The binder, a nanobody, covers a mostly helical surface on a HEAT repeat domain-containing protein from Streptomycetaceae. This surface offers acidic side chains beside an exposed phenylalanine, a hydrophobic stretch, and a loop near the end of the chain.

Target sequence: MDVHDTAVTQETARALLERRDLVGLRAVLAALSWAEEWWTADQLDGEVFAYQSWMIADDRTDEFVDQLTRLAADQDKGVRDEALRLSRPGE

Starting binder sequence: QLQLVESGGGLVQAGGSLRLSCTASGSANLMGWFRQGPGKEREFVAVIRTSGGYTYYVDSVKGRFTISRDNAKNTLYLQMNSLKSEDTAVYYCAAFDFLRGRFAYWGKGTRVTVSS

Backbone model:
Amino acid sequence: MDVHDTAVTQETARALLERRDLVGLRAVLAALSWAEEWWTADQLDGEVFAYQSWMIADDRTDEFVDQLTRLAADQDKGVRDEALRLSRPGE
Amino acid sequence: QLQLVESGGGLVQAGGSLRLSCTASGSANLMGWFRQGPGKEREFVAVIRTSGGYTYYVDSVKGRFTISRDNAKNTLYLQMNSLKSEDTAVYYCAAFDFLRGRFAYWGKGTRVTVSS
């Protein structure tokens, strides 16, 4: 695998999530839904976790949950599926 | 009703180490540690997501604290190394409730005192 491709994917996702808004999160969830390689999906998922964790640490958890709730009703099935996966309690 | 019980707190000298445990009565995908020092508001320390094994730390503890989980035992750990006096606090285990959109399950806390 090309490490540079992986780094670019993480850097792009991080930049999108630094917007701290619905648009950035949606873009990363869409990319996650389309990822064909498990390591790409794993890296994007890790960036979403870092975003969630930052929101928790900044006492903005309710905003993150609202973003997911809205994306669970998104017009794109891939975005909906990823938002629902992140919104459901763990087993 | 998820129940969380912390243990492992105590008195430790600066530079020392301590490992906290939190036993959960059931599974939770997102769990973390918070702390409240004397005269301070409760603050975030670390969080772990079981799916993916991802962790996140507040900057003041990075490189010194390690959060981990034993899924078979439903037990959350916090390994605290290179302890400083400012780490003195009551440490709370917490679990996130996605239905309520917040950390809704809390232990009673375990006290950590770091002496010079």
């Amino acid at each position: 695998m090309d490490v540079h491709d992986t780094a670019v994917t993480q850097e792009t996702a991080r930049a999108l999530l630094e917007r701290r808004d619905l648009v950035g999160l949606r873009a990363v969830l869409a990319a996650l839904s389309w990822a064909e390689e498990w390591w790409t999906a794993d890296q994007l998922d890790g960036e979403v976790f870092a975003y969630q964790s930052w929101m928790i640490a900044d006492d903005r958890t309710d905003e993150f949950v609202d973003q997911l709730t809205r994306l669970a009703a998104d017009q794109d099935k891939g975005v909906r599926d990823e938002a629902l996966r992140l919104s459901r309690p763990g087993e | 009703q998820l129940q969380l019980v912390e243990s492992g707190g105590g008195l430790v000298q600066a530079g020392g180490s301590l490992r906290l445990s939190c036993t959960a009565s059931g599974s939770a995908n997102l769990m973390g540690w918070f702390r409240q020092g004397p005269g301070k508001e409760r603050e975030f320390v670390a969080v772990i997501r079981t799916s993916g094994g991802y962790t996140y730390y507040v900057d003041s503890v990075k490189g010194r604290f390690t959060i981990s989980r034993d899924n078979a035992k439903n037990t959350l750990y916090l390994q605290m190394n290179s302890l400083k006096s400012e780490d003195t606090a009551v440490y709370y285990c917490a679990a996130f409730d996605f239905l309520r959109g917040r950390f809704a399950y809390w232990g009673k806390g375990t006290r950590v005192t770091v002496s010079s």

Residues are numbered sequentially along each chain, not by an antibody scheme. All structures and binding effects here are inferred by computation, and none is measured. Each mutant is made from the working design, the best so far, and compared with it.

## Mutant 1: position 49

Does methionine in place of the binder's Arg49 cost us anything in binding?

Result: Yes, predicted binding drops. Arg49 forms a salt bridge with the target's Asp45 and lies against the target's Phe49. Methionine is long but uncharged, so losing the bridge is a plausible cause, though the mutant cannot be placed reliably on the target. Arg49 stays.

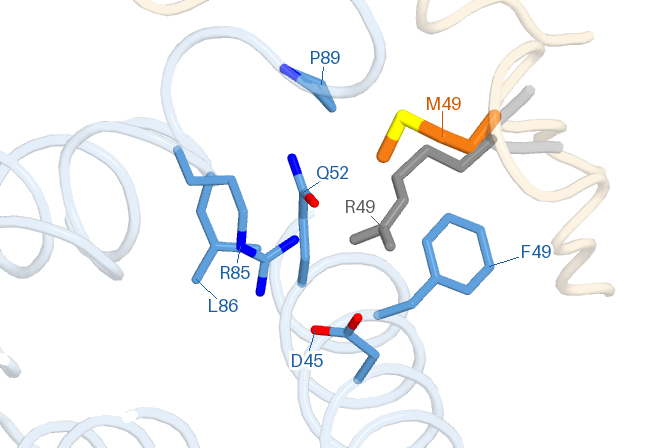
Methionine (orange) in place of binder Arg49 (gray), with target residues including Asp45, Phe49 and Arg85 in blue. In every panel, a dashed line is a polar contact in that particular model; the text counts only contacts that most of the models share.

## Mutant 2: positions 49 and 103

Do lysine in place of Arg49 and tyrosine in place of Phe103 give this binder better affinity than the working design has?

Result: No, far poorer predicted affinity. Lysine keeps the charge that pairs with target Asp45 but lacks arginine's broad, flat tip. Tyrosine adds a hydroxyl to a ring that rests on target Ile56. With no dependable model of the complex, either could be responsible, and neither is kept.

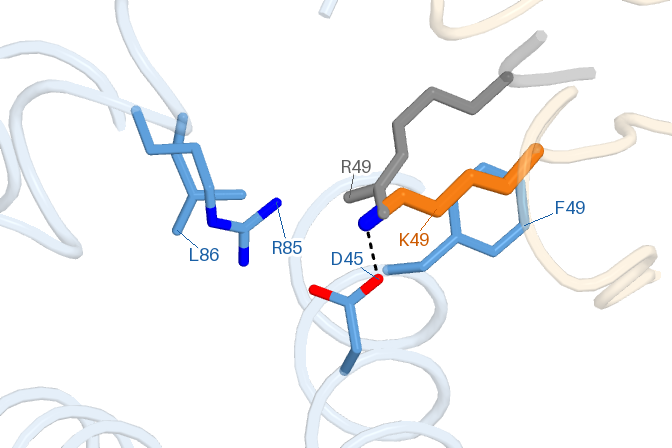
Lysine in place of binder Arg49, with target Asp45, Phe49 and Arg85.

## Mutant 3: position 54

With glycine in place of Tyr54, would you call the binder stronger or weaker?

Result: Weaker, by prediction. Tyr54 hydrogen-bonds to the target's Asp42 and Asp45 and lies across Asp45, Gly46 and Phe49. Glycine has no side chain to do this, which probably explains the loss, although the mutant's binding position is uncertain. The mutation is dropped.

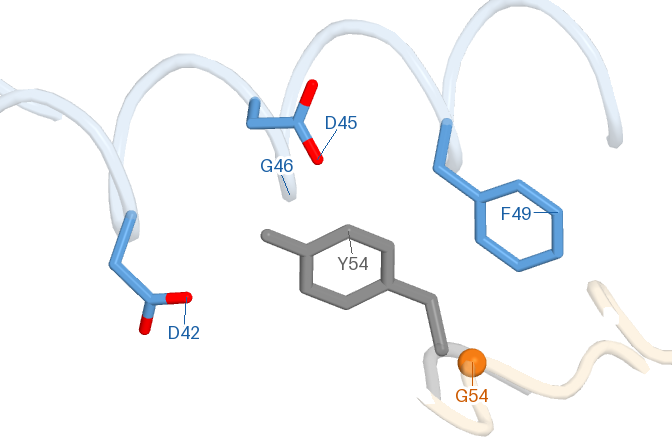
Glycine in place of binder Tyr54, with target Asp42, Asp45, Gly46 and Phe49.

## Mutant 4: position 49

Does histidine in place of the binder's Arg49 make the association less stable?

Result: Yes, it is predicted to be much less stable. No trustworthy bound structure emerges, but histidine is shorter and mostly neutral, so it is unlikely to reproduce the salt bridge to target Asp45. The working design is unchanged.

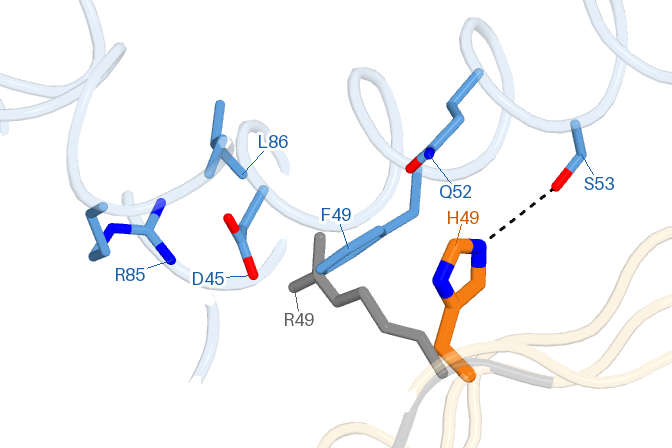
Histidine in place of binder Arg49, with target Asp45, Phe49 and Arg85.

## Mutant 5: position 54

Plainly, does phenylalanine in place of the binder's Tyr54 help or harm binding?

Result: It helps predicted binding. The ring still covers the target's Asp45, Gly46 and Phe49, while the hydrogen bonds to Asp42 and Asp45 disappear. Those bonds may not repay the cost of stripping water from the hydroxyl, but the contacts alone do not explain the gain. Phe54 enters the working design.

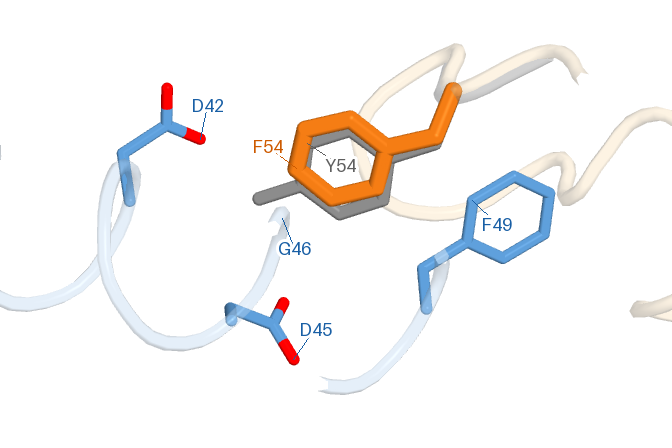
Phenylalanine in place of binder Tyr54, with target Asp42, Asp45, Gly46 and Phe49.

## Mutant 6: position 55

Does serine in place of the binder's Thr55 cost any binding?

Result: No cost; predicted binding holds. Both residues only graze the target's Phe49, so threonine's extra methyl group seems to matter little. With nothing gained, Thr55 stays.

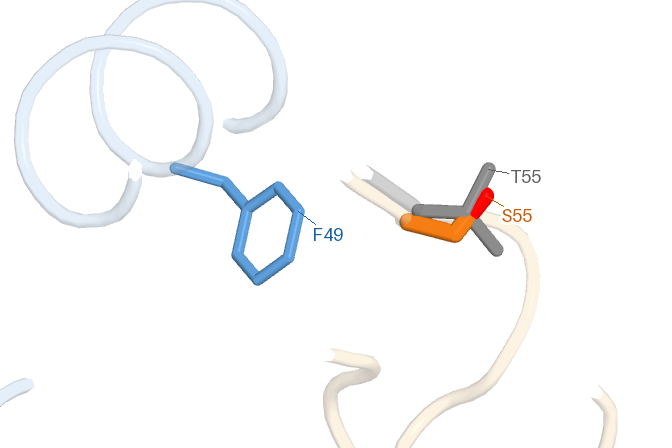
Serine in place of binder Thr55, with target Phe49.

## Mutant 7: positions 29 and 54

Do serine in place of Asn29 and glycine in place of Phe54 give the binder better affinity?

Result: No, much poorer computed affinity. In the working design, Asn29 touches target Gly90 and Phe54 covers the patch around target Gly46. The mutant's own contacts are unresolved. Glycine at 54 is already unfavorable alone, making it a likely contributor, but serine's share is unknown. Both are discarded.

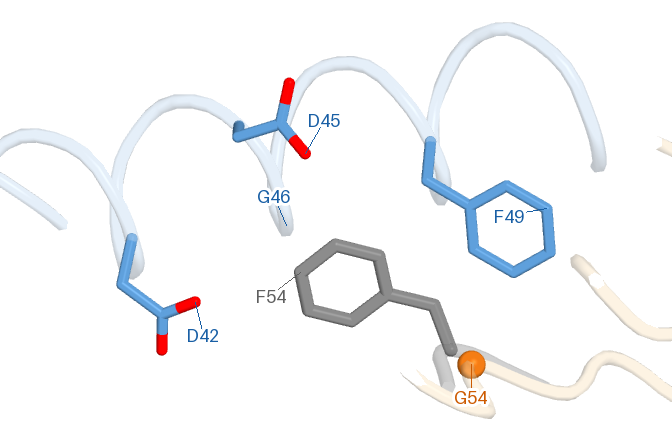
Glycine in place of binder Phe54, with target Asp42, Asp45, Gly46 and Phe49.

## Mutant 8: positions 54 and 101

With tryptophan in place of Phe54 and histidine in place of Gly101, is the binder stronger or weaker?

Result: Weaker, as modelled. Tryptophan enlarges the ring that lies over target Gly46, and histidine adds a side chain where Gly101 just brushes target Thr61 and Val65. Crowding at either site is conceivable, but there is no reliable complex to confirm it. Neither is carried forward.

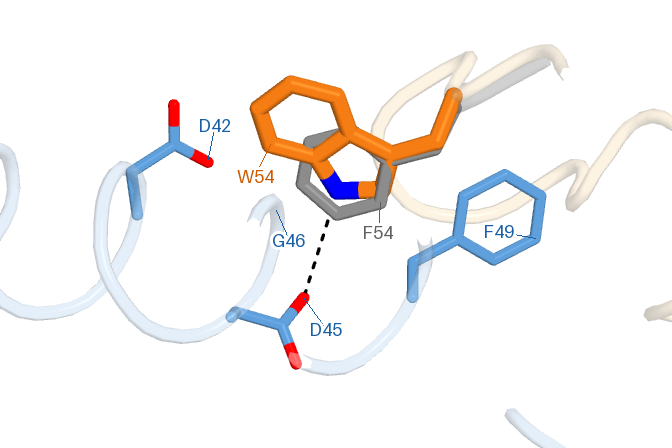
Tryptophan in place of binder Phe54, with target Asp42, Asp45, Gly46 and Phe49.

## Mutant 9: positions 49 and 54

Do tyrosine in place of Arg49 and methionine in place of Phe54 help or harm the binder?

Result: They greatly harm predicted binding. Both original residues contact the target's Asp45 and Phe49. Tyrosine cannot form arginine's salt bridge, and methionine trades a rigid ring for a flexible chain. The loss fits the other replacements of Arg49, though the effects cannot be separated and the bound arrangement is unclear. Both are dropped.

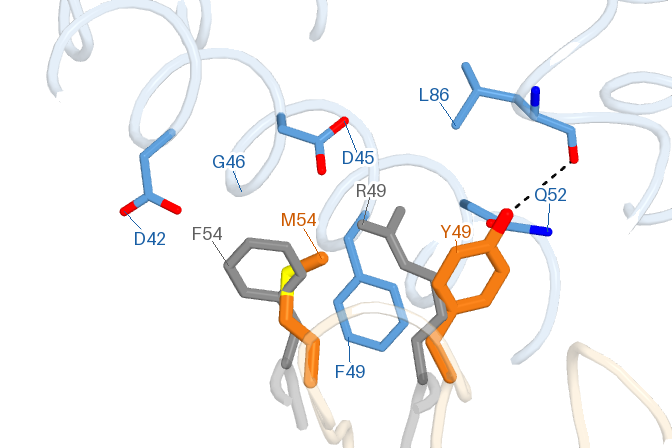
Tyrosine and methionine in place of binder Arg49 and Phe54, with target Asp42, Asp45, Gly46 and Phe49.

## Mutant 10: position 54

Does asparagine in place of the binder's Phe54 make the association less stable?

Result: No, predicted stability is about the same. Of the ring's contacts, asparagine keeps only target Phe49, and the binder's Val47 and Tyr56 lose their packing against that residue. Meanwhile, binder Arg49 no longer sits close to the like-charged target Arg85, which may compensate. A ring at 54 thus appears dispensable, but Phe54 stays.

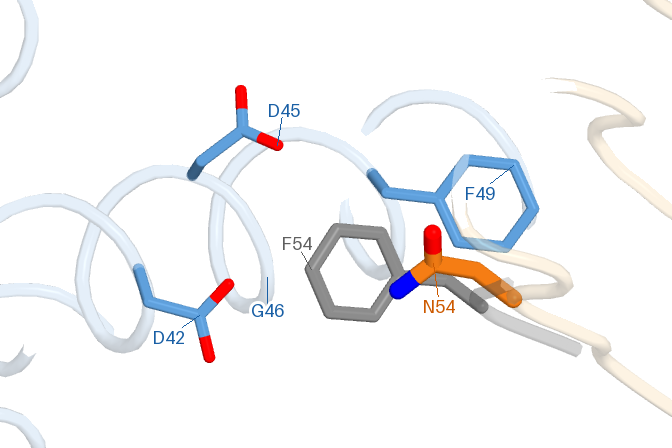
Asparagine in place of binder Phe54, with target Asp42, Asp45, Gly46 and Phe49.

## Mutant 11: positions 54 and 103

Do isoleucine in place of Phe54 and leucine in place of Phe103 cost the binder anything?

Result: Yes, a great deal of predicted binding is lost. Branched side chains replace the flat rings that meet the target's Gly46 patch and Ile56, respectively. They may fit less well, but the complex is too uncertain to show which matters. Neither is kept.

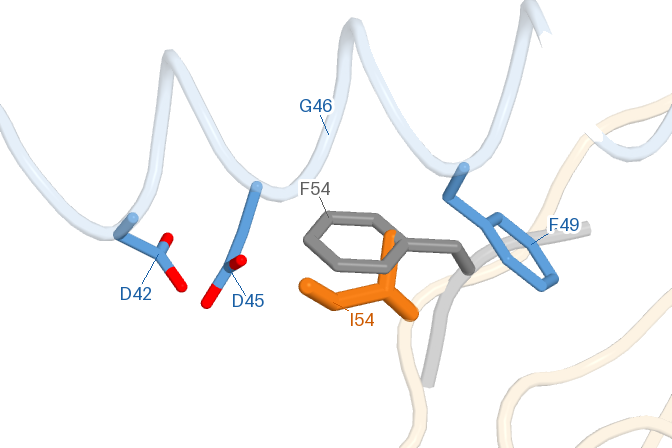
Isoleucine in place of binder Phe54, with target Asp42, Asp45, Gly46 and Phe49.

## Mutant 12: position 52

Does aspartate in place of Gly52 give the binder better affinity?

Result: No, about equal predicted affinity. Gly52 has no consistent target contact, whereas aspartate brings a negative charge near target Asp45. Binder Asn29 loses target Gly90, and binder Phe54 loses Asp45. Possibly offsetting this, binder Leu30 reaches target Phe49, and binder Arg49 is no longer near target Arg85. Gly52 stays.

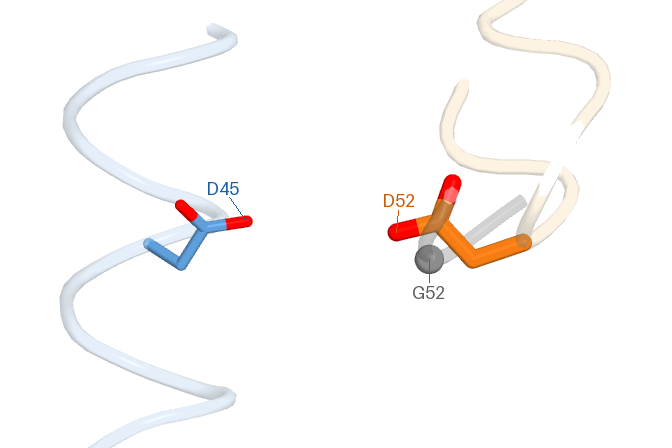
Aspartate in place of binder Gly52, with target Asp45.

## Mutant 13: position 29

With glutamine in place of Asn29, would you call the binder stronger or weaker?

Result: Stronger, by prediction. The contact shifts along the target's loop from Gly90 to Pro89. Glutamine carries the same amide on a longer arm, and proline's ring probably offers it more surface than glycine does. Gln29 joins Phe54 in the working design.

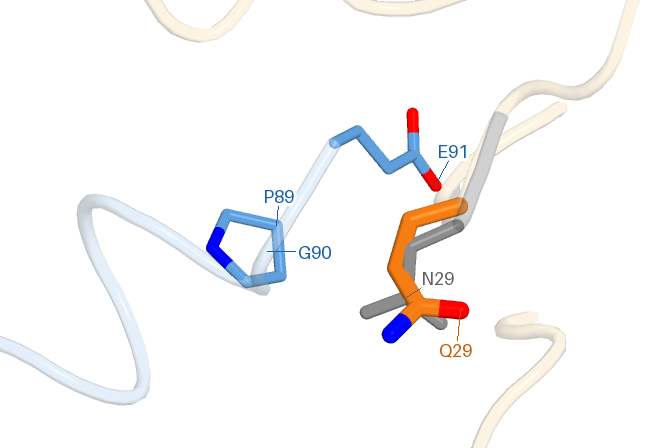
Glutamine in place of binder Asn29, with target Pro89, Gly90 and Glu91.

## Mutant 14: positions 54 and 102

Do arginine in place of Phe54 and glycine in place of Arg102 help or harm the binder?

Result: They help predicted binding. Arg54 retains the packing against target Asp45, Gly46 and Phe49, adds salt bridges to Asp42 and Asp45, and hydrogen-bonds to the Asp42 backbone. Arg102 has no lasting target contact, while Gly102 skims target Thr61 and Val65.

Elsewhere, binder Gln29 gains a hydrogen bond to the backbone of target Leu86, and binder Phe98 leaves target Pro89 and gains Val65 and Leu68. Charge pairing at 54 is an attractive explanation, but glycine may also let the binder's loop settle differently. Both mutations are carried forward.

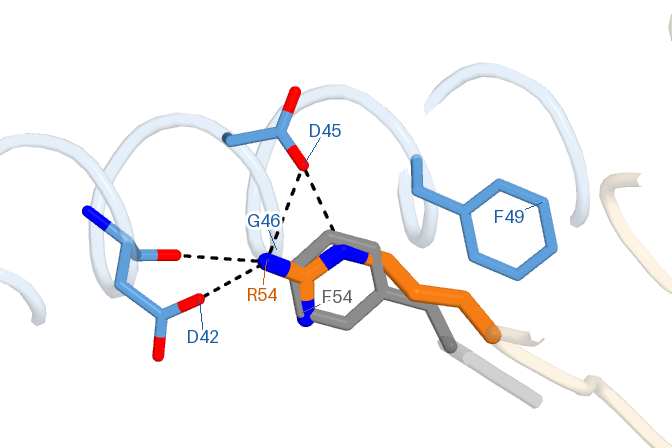
Arginine in place of binder Phe54, with target Asp42, Asp45, Gly46 and Phe49.

## Mutant 15: position 54

Does isoleucine in place of the binder's Arg54 make the association less stable?

Result: Yes, far less stable in the prediction. Isoleucine touches only target Phe49, giving up the salt bridges, the backbone hydrogen bond and the packing over Asp45 and Gly46. This lone mutation suggests that Arg54 contributes substantially, though it says nothing about Gly102. Arg54 stays.

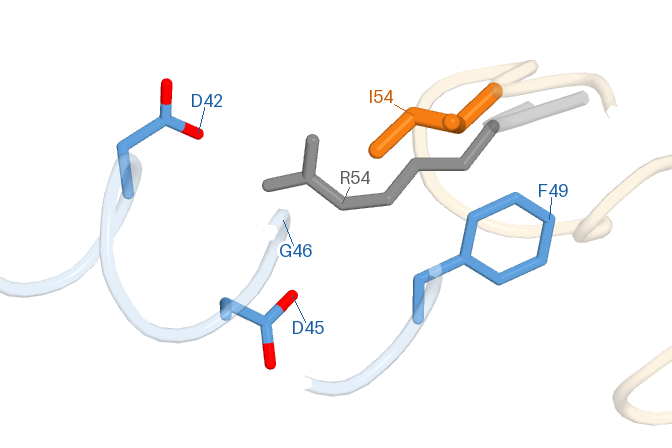
Isoleucine in place of binder Arg54, with target Asp42, Asp45, Gly46 and Phe49.

## Mutant 16: positions 54 and 98

Do lysine in place of Arg54 and valine in place of Phe98 cost the binder anything?

Result: Yes, predicted binding falls sharply. Lysine still bridges to target Asp42 and meets Gly46 and Phe49, but loses Asp45 and the backbone hydrogen bond. Valine keeps target Leu68 and Ser87 but no longer reaches Phe64 or Val65. Either loss could contribute, and neither mutation is kept.

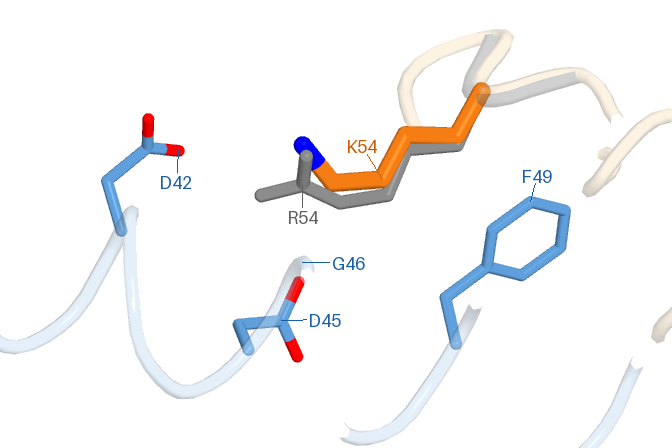
Lysine in place of binder Arg54, with target Asp42, Asp45, Gly46 and Phe49.

## What this target wants

The best design overall is mutant 14, which differs from the start by Gln29, Arg54 and Gly102. It is predicted to bind far better than the starting binder, with moderate confidence in the modelled interface.

Final binder sequence: QLQLVESGGGLVQAGGSLRLSCTASGSAQLMGWFRQGPGKEREFVAVIRTSGGRTYYVDSVKGRFTISRDNAKNTLYLQMNSLKSEDTAVYYCAAFDFLRGGFAYWGKGTRVTVSS

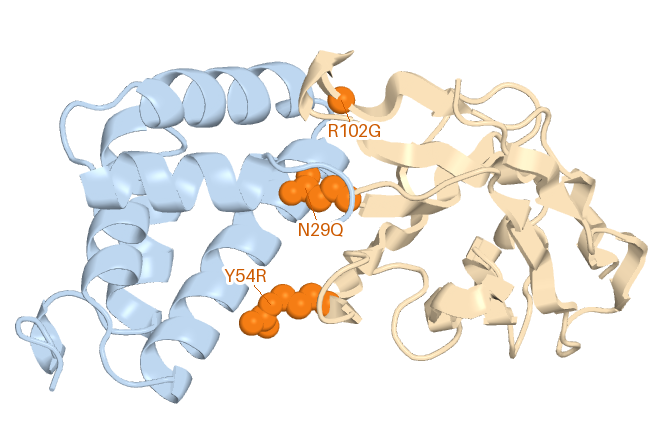
The final complex, with the target pale blue, the binder pale orange and side chains that differ from the start as orange spheres.

The predictions favor arginine at binder positions 49 and 54, where it can pair with the target's acidic patch while lying against the target's Phe49. Every mutant that replaces Arg49 fares worse. At 29, they prefer glutamine to asparagine, probably for its reach. Glycine at 102 belongs to the best design but is never tested alone.

Aromatic binder residues carry much of the remaining interface. Tyr56 meets target Phe49 and Ser53; Phe44, Phe96 and Phe103 gather around target Ile56; and Phe98 rests against target Phe64, Val65, Leu68 and Ser87. The predictions favor keeping the rings at 98 and 103 as they are, although that evidence comes only from paired mutations. They offer no reward for serine at 55 or aspartate at 52, and they argue against glycine or isoleucine at 54.